Editing a minibinder against a tail protein

The site on this tail protein poses a problem of shape and polarity. It is a largely helical surface of aliphatic side chains and glycines, with acidic groups nearby, so a binder must cover nonpolar atoms without leaving polar ones buried and unpaired. All structures and binding outcomes described here are computed, not measured at the bench.

Target sequence: MSNETDNVITLETPIKRGEQLINSVTLMKPNAGTLRGLSLASVANADVDALIKVLPRITSPSLTEQEVGALDLVDMVALAGKVVGFLSPASAQ

Starting sequence of the 89-residue minibinder: SSKEVAKFFLKVYALLRKNGFLEEFEKKIKNFARKYNRGSKLEDLMKDIEEIIKAFKESDISEETKQKILEELYKLLMVLRKMEKEENQ

A model of the two together, with the target as the first chain:
């Protein structure tokens, strides 16, 4: 069981789902199954197409590919930073 | 195009984070992203990238890491110049 609950990103531009707003998302550390069908290198290098495919798998609430593709650049950067951090030991420095 | 801007900018961000230099450039990186999202003039955005390039060239970062990041910053600058040229035609 996992106690990793502190990977919350607050969005500068909330995502609208009808009348509801998503103000924050929690990112879960990906495992090998999460990356199935994706290039690990592409995800680790913050490739936009790779991020659009992986972020739905590791966000809570789970974002759609359309929602990820429509994120403001600042919010995409914040999410990409967490993903790259999960995959890069250098992020601890 | 706007997708190319995001592509190269995210590569710069990832390289800075991967190599432990993000804290040194975080304010400049975030400021560019906000200006870009607000639709700032391409001329102003290019000036911001040029300032980032200058600051990066003057840093004590290893030459190998510096070259990788500069390459992506120059690609970003070229995309912005192309977009500005297309707007003026």
């Amino acid at each position: 069981m996992s106690n990793e609950t502190d990977n919350v990103i607050t969005l500068e531009t909330p995502i609208k789902r009808g009348e509801q707003l998503i103000n924050s998302v929690t990112l879960m550390k990906p495992n090998a199954g999460t990356l199935r069908g994706l290039s690990l290198a592409s995800v680790a290098n913050a490739d936009v197409d790779a991020l659009i495919k992986v972020l739905p798998r590791i966000t809570s609430p789970s974002l759609t590919e359309q929602e990820v593709g429509a994120l403001d650049l600042v919010d995409m950067v914040a999410l990409a930073g967490k993903v790259v951090g999960f995959l890069s030991p250098a992020s601890a420095q | 195009s706007s997708k190319e801007v995001a592509k190269f900018f995210l590569k710069v961000y990832a390289l800075l984070r991967k190599n432990g230099f993000l804290e040194e450039f975080e304010k400049k990186i975030k400021n560019f992203a906000r200006k870009y999202n607000r639709g700032s003039k391409l001329e102003d955005l290019m000036k911001d990238i040029e300032e980032i390039i200058k600051a990066f060239k003057e840093s004590d970062i290893s030459e190998e890491t510096k070259q990788k990041i500069l390459e992506e910053l120059y690609k970003l600058l070229m995309v912005l110049r192309k977009m500005e040229k297309e707007e003026n035609q």

Each round modifies the incumbent, the best design so far, and its edits are carried forward only if predicted binding improves.

Round 1 combines L10Y and A33W. Binder Leu10, in helix 1, rests against target Met76 and Val77, while binder Ala33, in helix 2, meets target Leu73 and Val74. Predicted binding is weaker. The complex cannot be modelled reliably, perhaps because one or both rings crowd the interface.

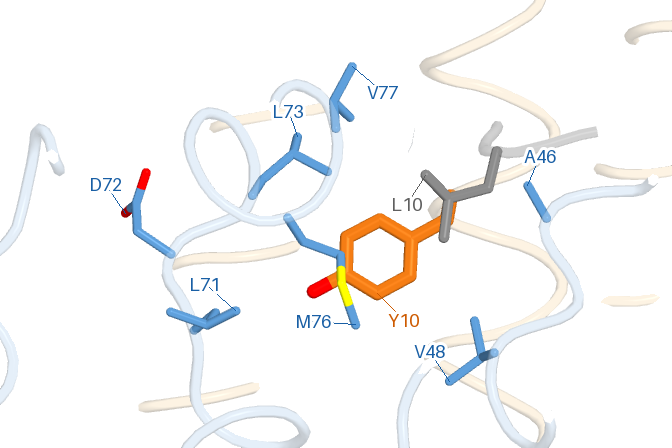
L10Y near target Val48, Met76 and Val77, with the old side chain gray, the new one orange and target residues blue. Each close-up shows one of several predicted models, with close polar atoms joined by dashes; the text goes by what most predictions agree on, which may be fewer bonds.

Round 2 introduces K3Y and K30F, replacing lysines that make no lasting contact with the target. The result is a large predicted gain, and this design becomes the incumbent. Tyr3 lies against target Val48 and Asp49 and hydrogen-bonds to the latter, while Phe30 covers target Val74 and Val77. Binder Leu10, Ala14 and Phe32 also pick up target Val48, Asn45 and Leu73, respectively. The new rings probably bury more nonpolar surface, although their contributions cannot be separated.

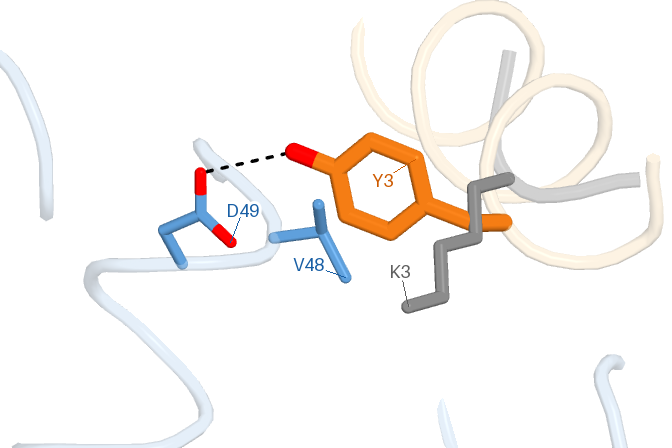
K3Y beside target Val48 and Asp49.

In round 3, R34Y replaces an arginine that touches target Val74 and forms a salt bridge with target Glu12. Predicted binding is much weaker. The tyrosine only grazes these residues, which suggests that a rigid, neutral ring cannot substitute for the reach and charge of arginine.

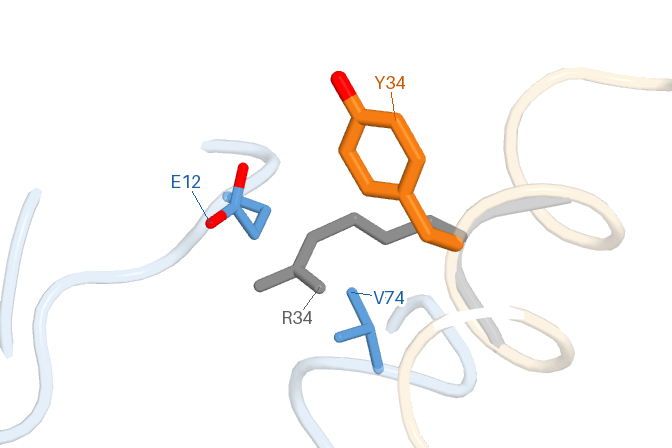
R34Y with target Glu12 and Val74.

Round 4 pairs K11G with R17V. Binder Lys11 brushes target Asn45, and binder Arg17 lies over target Gly81 and Val84, hydrogen-bonding to the Gly81 backbone. The variant scores below the incumbent. Gly11 has no stable partner and Val17 retains only Val84, although binder Phe30 gains target Ala78. The cost may come from the lost hydrogen bond or from glycine loosening helix 1.

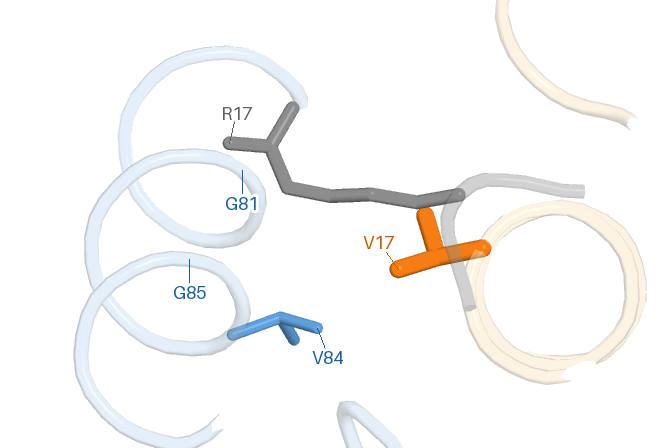
R17V near target Gly81, Val84 and Gly85.

Round 5 tests L10F and A14L, where the original leucine contacts target Val48, Met76 and Val77 and the alanine contacts target Asn45. Predicted binding is sharply reduced. No dependable bound arrangement emerges, possibly because the enlarged side chains keep helix 1 from seating.

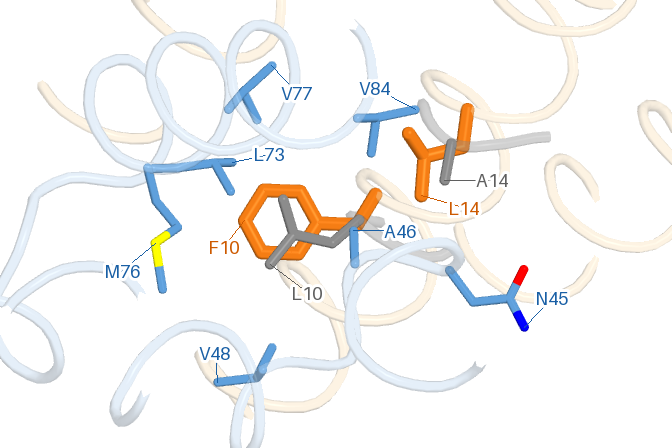
L10F and A14L among target Asn45, Val48, Met76 and Val77.

Round 6 makes V5E and A14I. Binder Val5 only skims target Leu73, and binder Ala14 sits against target Asn45. A large predicted loss follows, and the binder's placement is uncertain. A new charge near nonpolar surface or a poorly fitting β-branched isoleucine could be responsible.

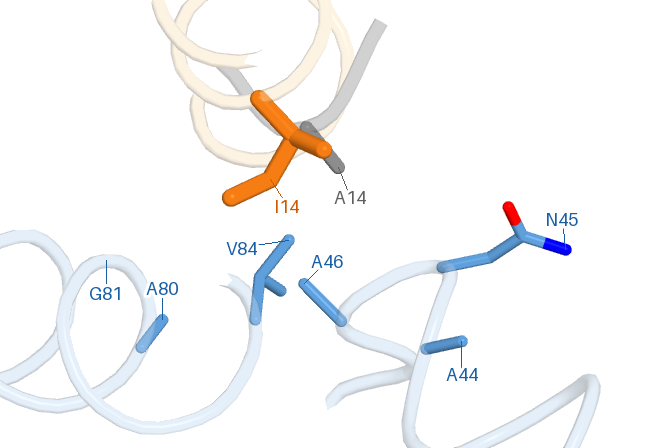
A14I near target Asn45, Ala46 and Val84.

Round 7 combines F30N and N37T. The phenylalanine covers target Val74 and Val77, while the asparagine at 37 touches target Asp72 and hydrogen-bonds to the backbone of target Leu73. The pair is predicted to diminish binding. Thr37 keeps that bond and adds one to the Val74 backbone, but Asn30 disengages and binder Arg34 loses Val74. Removal of the ring seems the likelier cause.

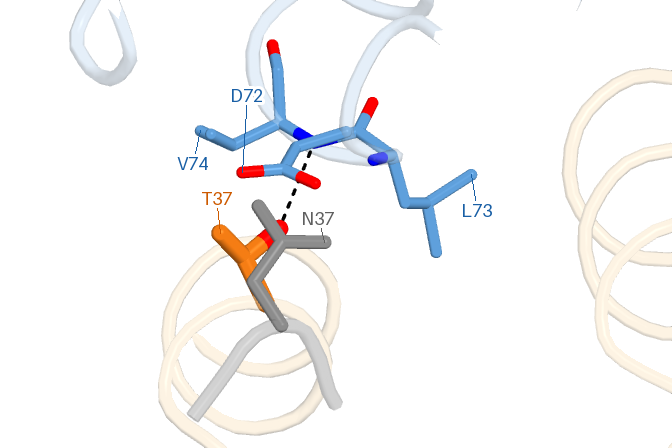
N37T beside target Asp72, Leu73 and Val74.

Round 8 introduces K18L and N37V. Binder Lys18 hydrogen-bonds to target Asn45, and binder Asn37 to the backbone of target Leu73. This design scores far below the incumbent. Leu18 reaches target Val84, and Val37 rests against target Asp72 and Leu73, but the hydrogen bonds are gone. Valine may cover a polar backbone group without offering it a partner.

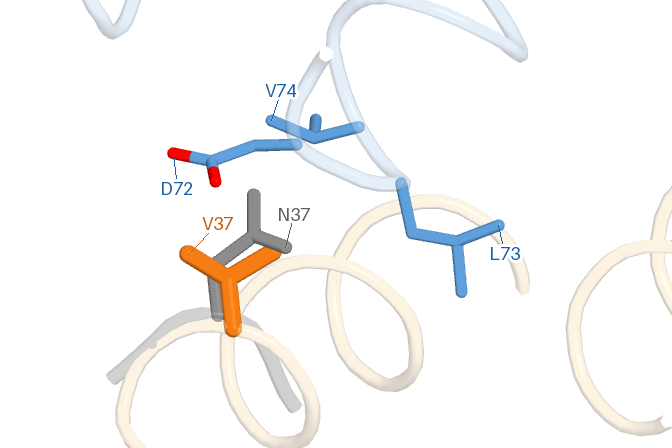
N37V beside target Asp72, Leu73 and Val74.

In round 9, L10A and R17N shorten the leucine contacting target Val48, Met76 and Val77 and the arginine contacting target Gly81 and Val84. Predicted binding is greatly reduced. There is no reliable model of the complex, but alanine plausibly leaves a gap in the nonpolar packing.

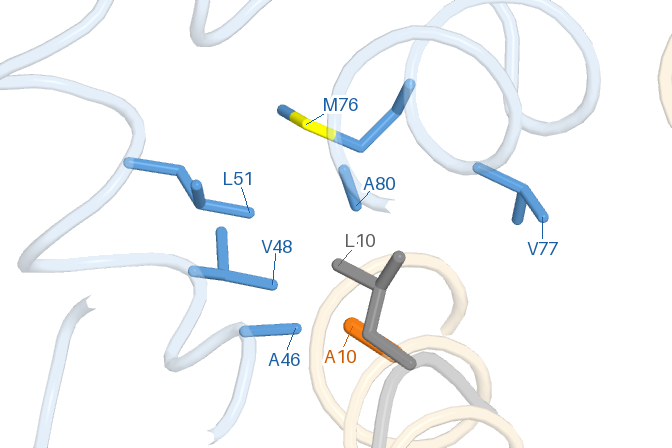
L10A facing target Val48, Met76 and Val77.

Round 10 tests A14M alone, at the alanine next to target Asn45. Predicted binding is essentially unchanged, so alanine stays. Met14 extends to target Ala46 and Val84 as well, while binder Tyr13, Phe32 and Ala33 lose target Gly81, Leu73 and Val74, respectively. Gains and losses appear to cancel, and size alone evidently does not exclude a residue here.

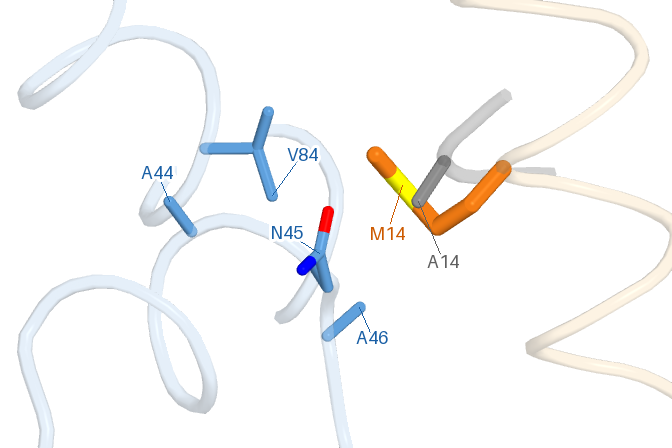
A14M with target Asn45, Ala46 and Val84.

Round 11 applies K18M and N37D to the residues that hydrogen-bond to target Asn45 and the target Leu73 backbone. Predicted binding is stronger, and both edits enter the incumbent. Met18 exchanges the polar contact for target Val84, and Asp37 accepts hydrogen bonds from the backbone of target Leu73 and Val74. Carboxylates suit the exposed amides at the start of a helix, which may offset repulsion from nearby target Asp72. Neither edit can be credited alone.

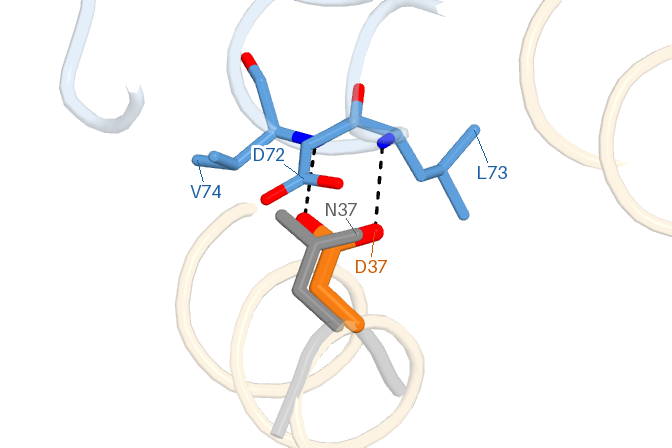
N37D beside target Asp72, Leu73 and Val74.

In round 12, F9L replaces a ring lying across target Leu73 and Val77. The variant scores above the incumbent and succeeds it. Leu9 retains only Leu73, so the contacts do not explain the gain.

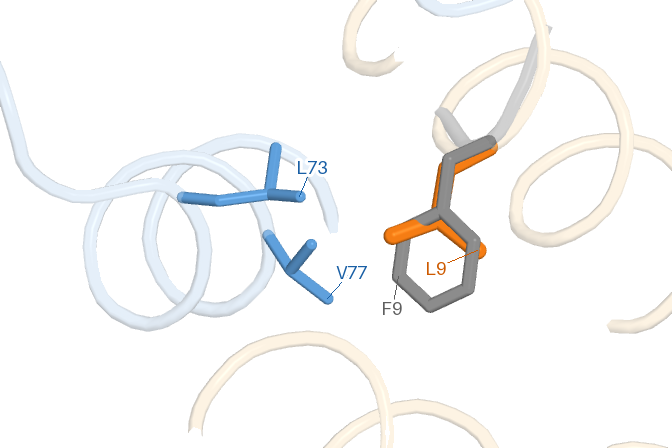
F9L with target Leu73 and Val77.

Round 13 combines Y13V and R17V. The tyrosine covers target Val77 and Gly81, and the arginine bonds to the Gly81 backbone and touches target Val84. Together the edits are predicted to boost binding, and both are kept. Val13 makes only glancing contact, and Val17 holds Val84. Binder Leu9 regains Val77 and binder Ala14 reaches Val84, while binder Tyr3 loses packing against target Asp49. Smaller side chains may let helix 1 settle closer. Given round 4, the effect of R17V may depend on its neighbors, or its partner edits may dominate.

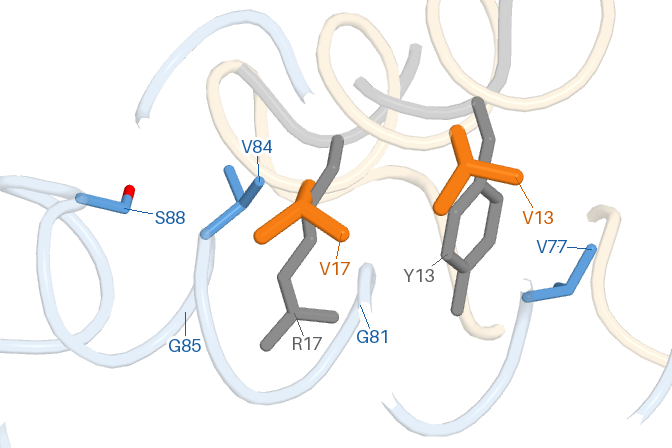
Y13V and R17V near target Val77, Gly81 and Val84.

Round 14 makes Y36F, at a tyrosine contacting target Leu73, and K82E, at a helix 4 lysine with no persistent target contact. The variant scores about level with the incumbent and is not retained. Phe36 keeps Leu73, Glu82 stays unengaged, and binder Met18 loses a contact with target Ala44. The tyrosine hydroxyl appears dispensable.

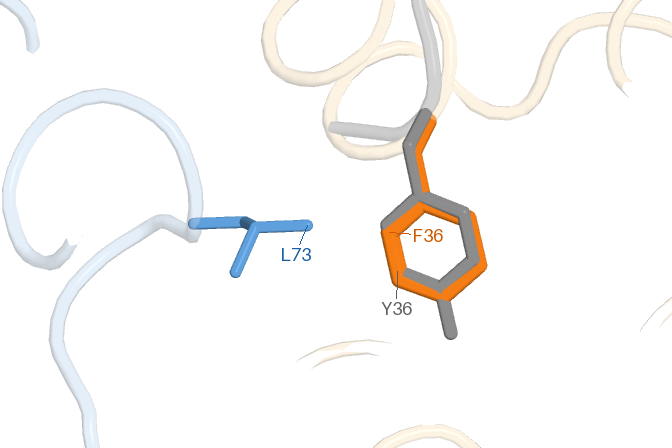
Y36F beside target Leu73.

In round 15, K11E reverses the charge of a residue that now rests against target Asn45. Predicted binding is effectively unchanged, and lysine remains. Glu11 scarcely reaches Asn45, suggesting that this contact contributes little.

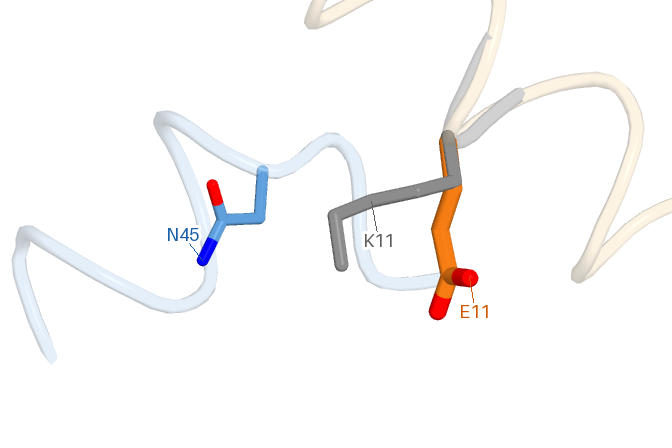
K11E beside target Asn45.

Round 16 introduces L10Y and V13Y. The leucine contacts target Met76 and Val77, and the valine lightly touches target Val77 and Gly81. The predicted loss is large. Tyr10 adds target Val48 and Leu73, and Tyr13 covers Val77 and Gly81, but binder Met18 parts from target Ala44, Val84 and Ser88. The rings may prop the end of helix 1 away from the target.

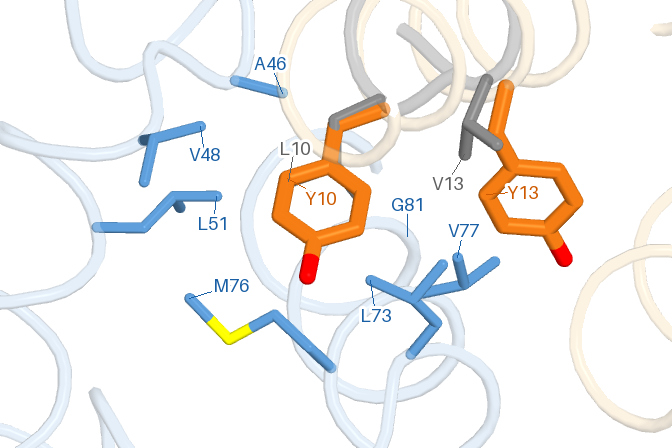
L10Y and V13Y among target Val48, Met76, Val77 and Gly81.

Round 17 pairs A14F with F30Q. The alanine touches target Asn45 and Val84, and the phenylalanine spans target Val74, Val77 and Ala78. Predicted binding is reduced. Phe14 takes over target Ala44 from binder Met18, and binder Val13 gains Val77, but Gln30 keeps only Val74. As in round 7, lost nonpolar coverage at position 30 is a plausible cause.

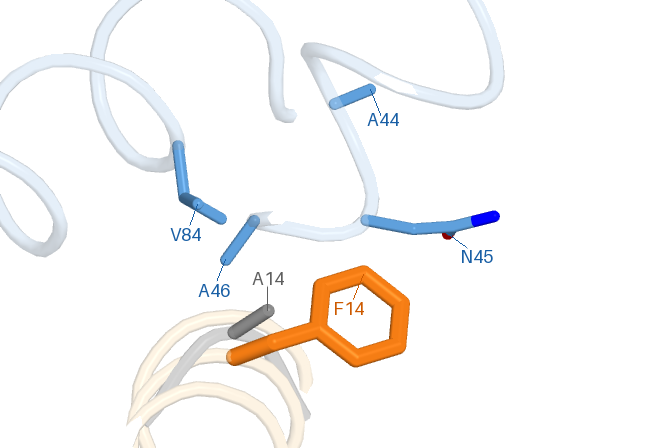
A14F near target Ala44, Asn45 and Val84.

The best design is that of round 13. It carries K3Y, F9L, Y13V, R17V, K18M, K30F and N37D, its interface is modelled with confidence, and its predicted binding is far stronger than that of the starting design.

Final sequence: SSYEVAKFLLKVVALLVMNGFLEEFEKKIFNFARKYDRGSKLEDLMKDIEEIIKAFKESDISEETKQKILEELYKLLMVLRKMEKEENQ

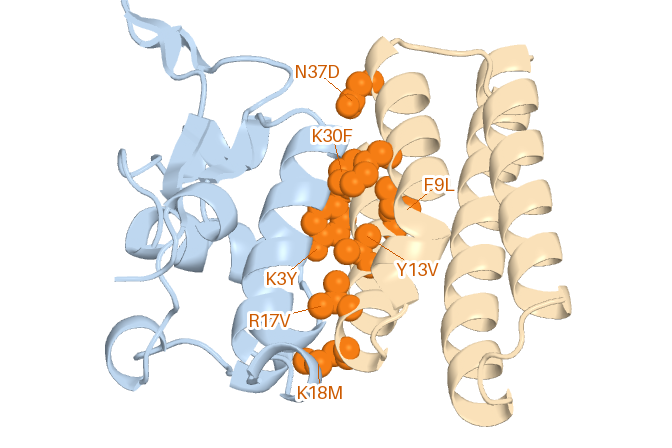
The final complex, with the target pale blue, the binder pale orange and side chains that differ from the start as orange spheres.

The predictions favor a closely fitted nonpolar face over target Leu73, Val74, Met76 and Val77, built from binder Leu9, Leu10, Phe30, Ala33 and an aromatic residue at 36. Toward target Gly81 and Val84, they favor the compact binder residues Val13, Ala14 and Val17, followed by a flexible Met18. The preferred polar anchors are binder Tyr3 to target Asp49, binder Arg34 to target Glu12, and a hydrogen-bond acceptor such as binder Asp37 to the backbone of target Leu73 and Val74. Binder position 11 tolerates either charge.

The predictions disfavor tyrosine in place of binder Arg34. They also argue against rings or alanine at binder position 10, leucine or isoleucine at 14, polar residues at 30 and valine at 37, although these cautions, like most of the preferences, rest on paired edits. Extra bulk is not expected to help when it costs contacts elsewhere on the interface.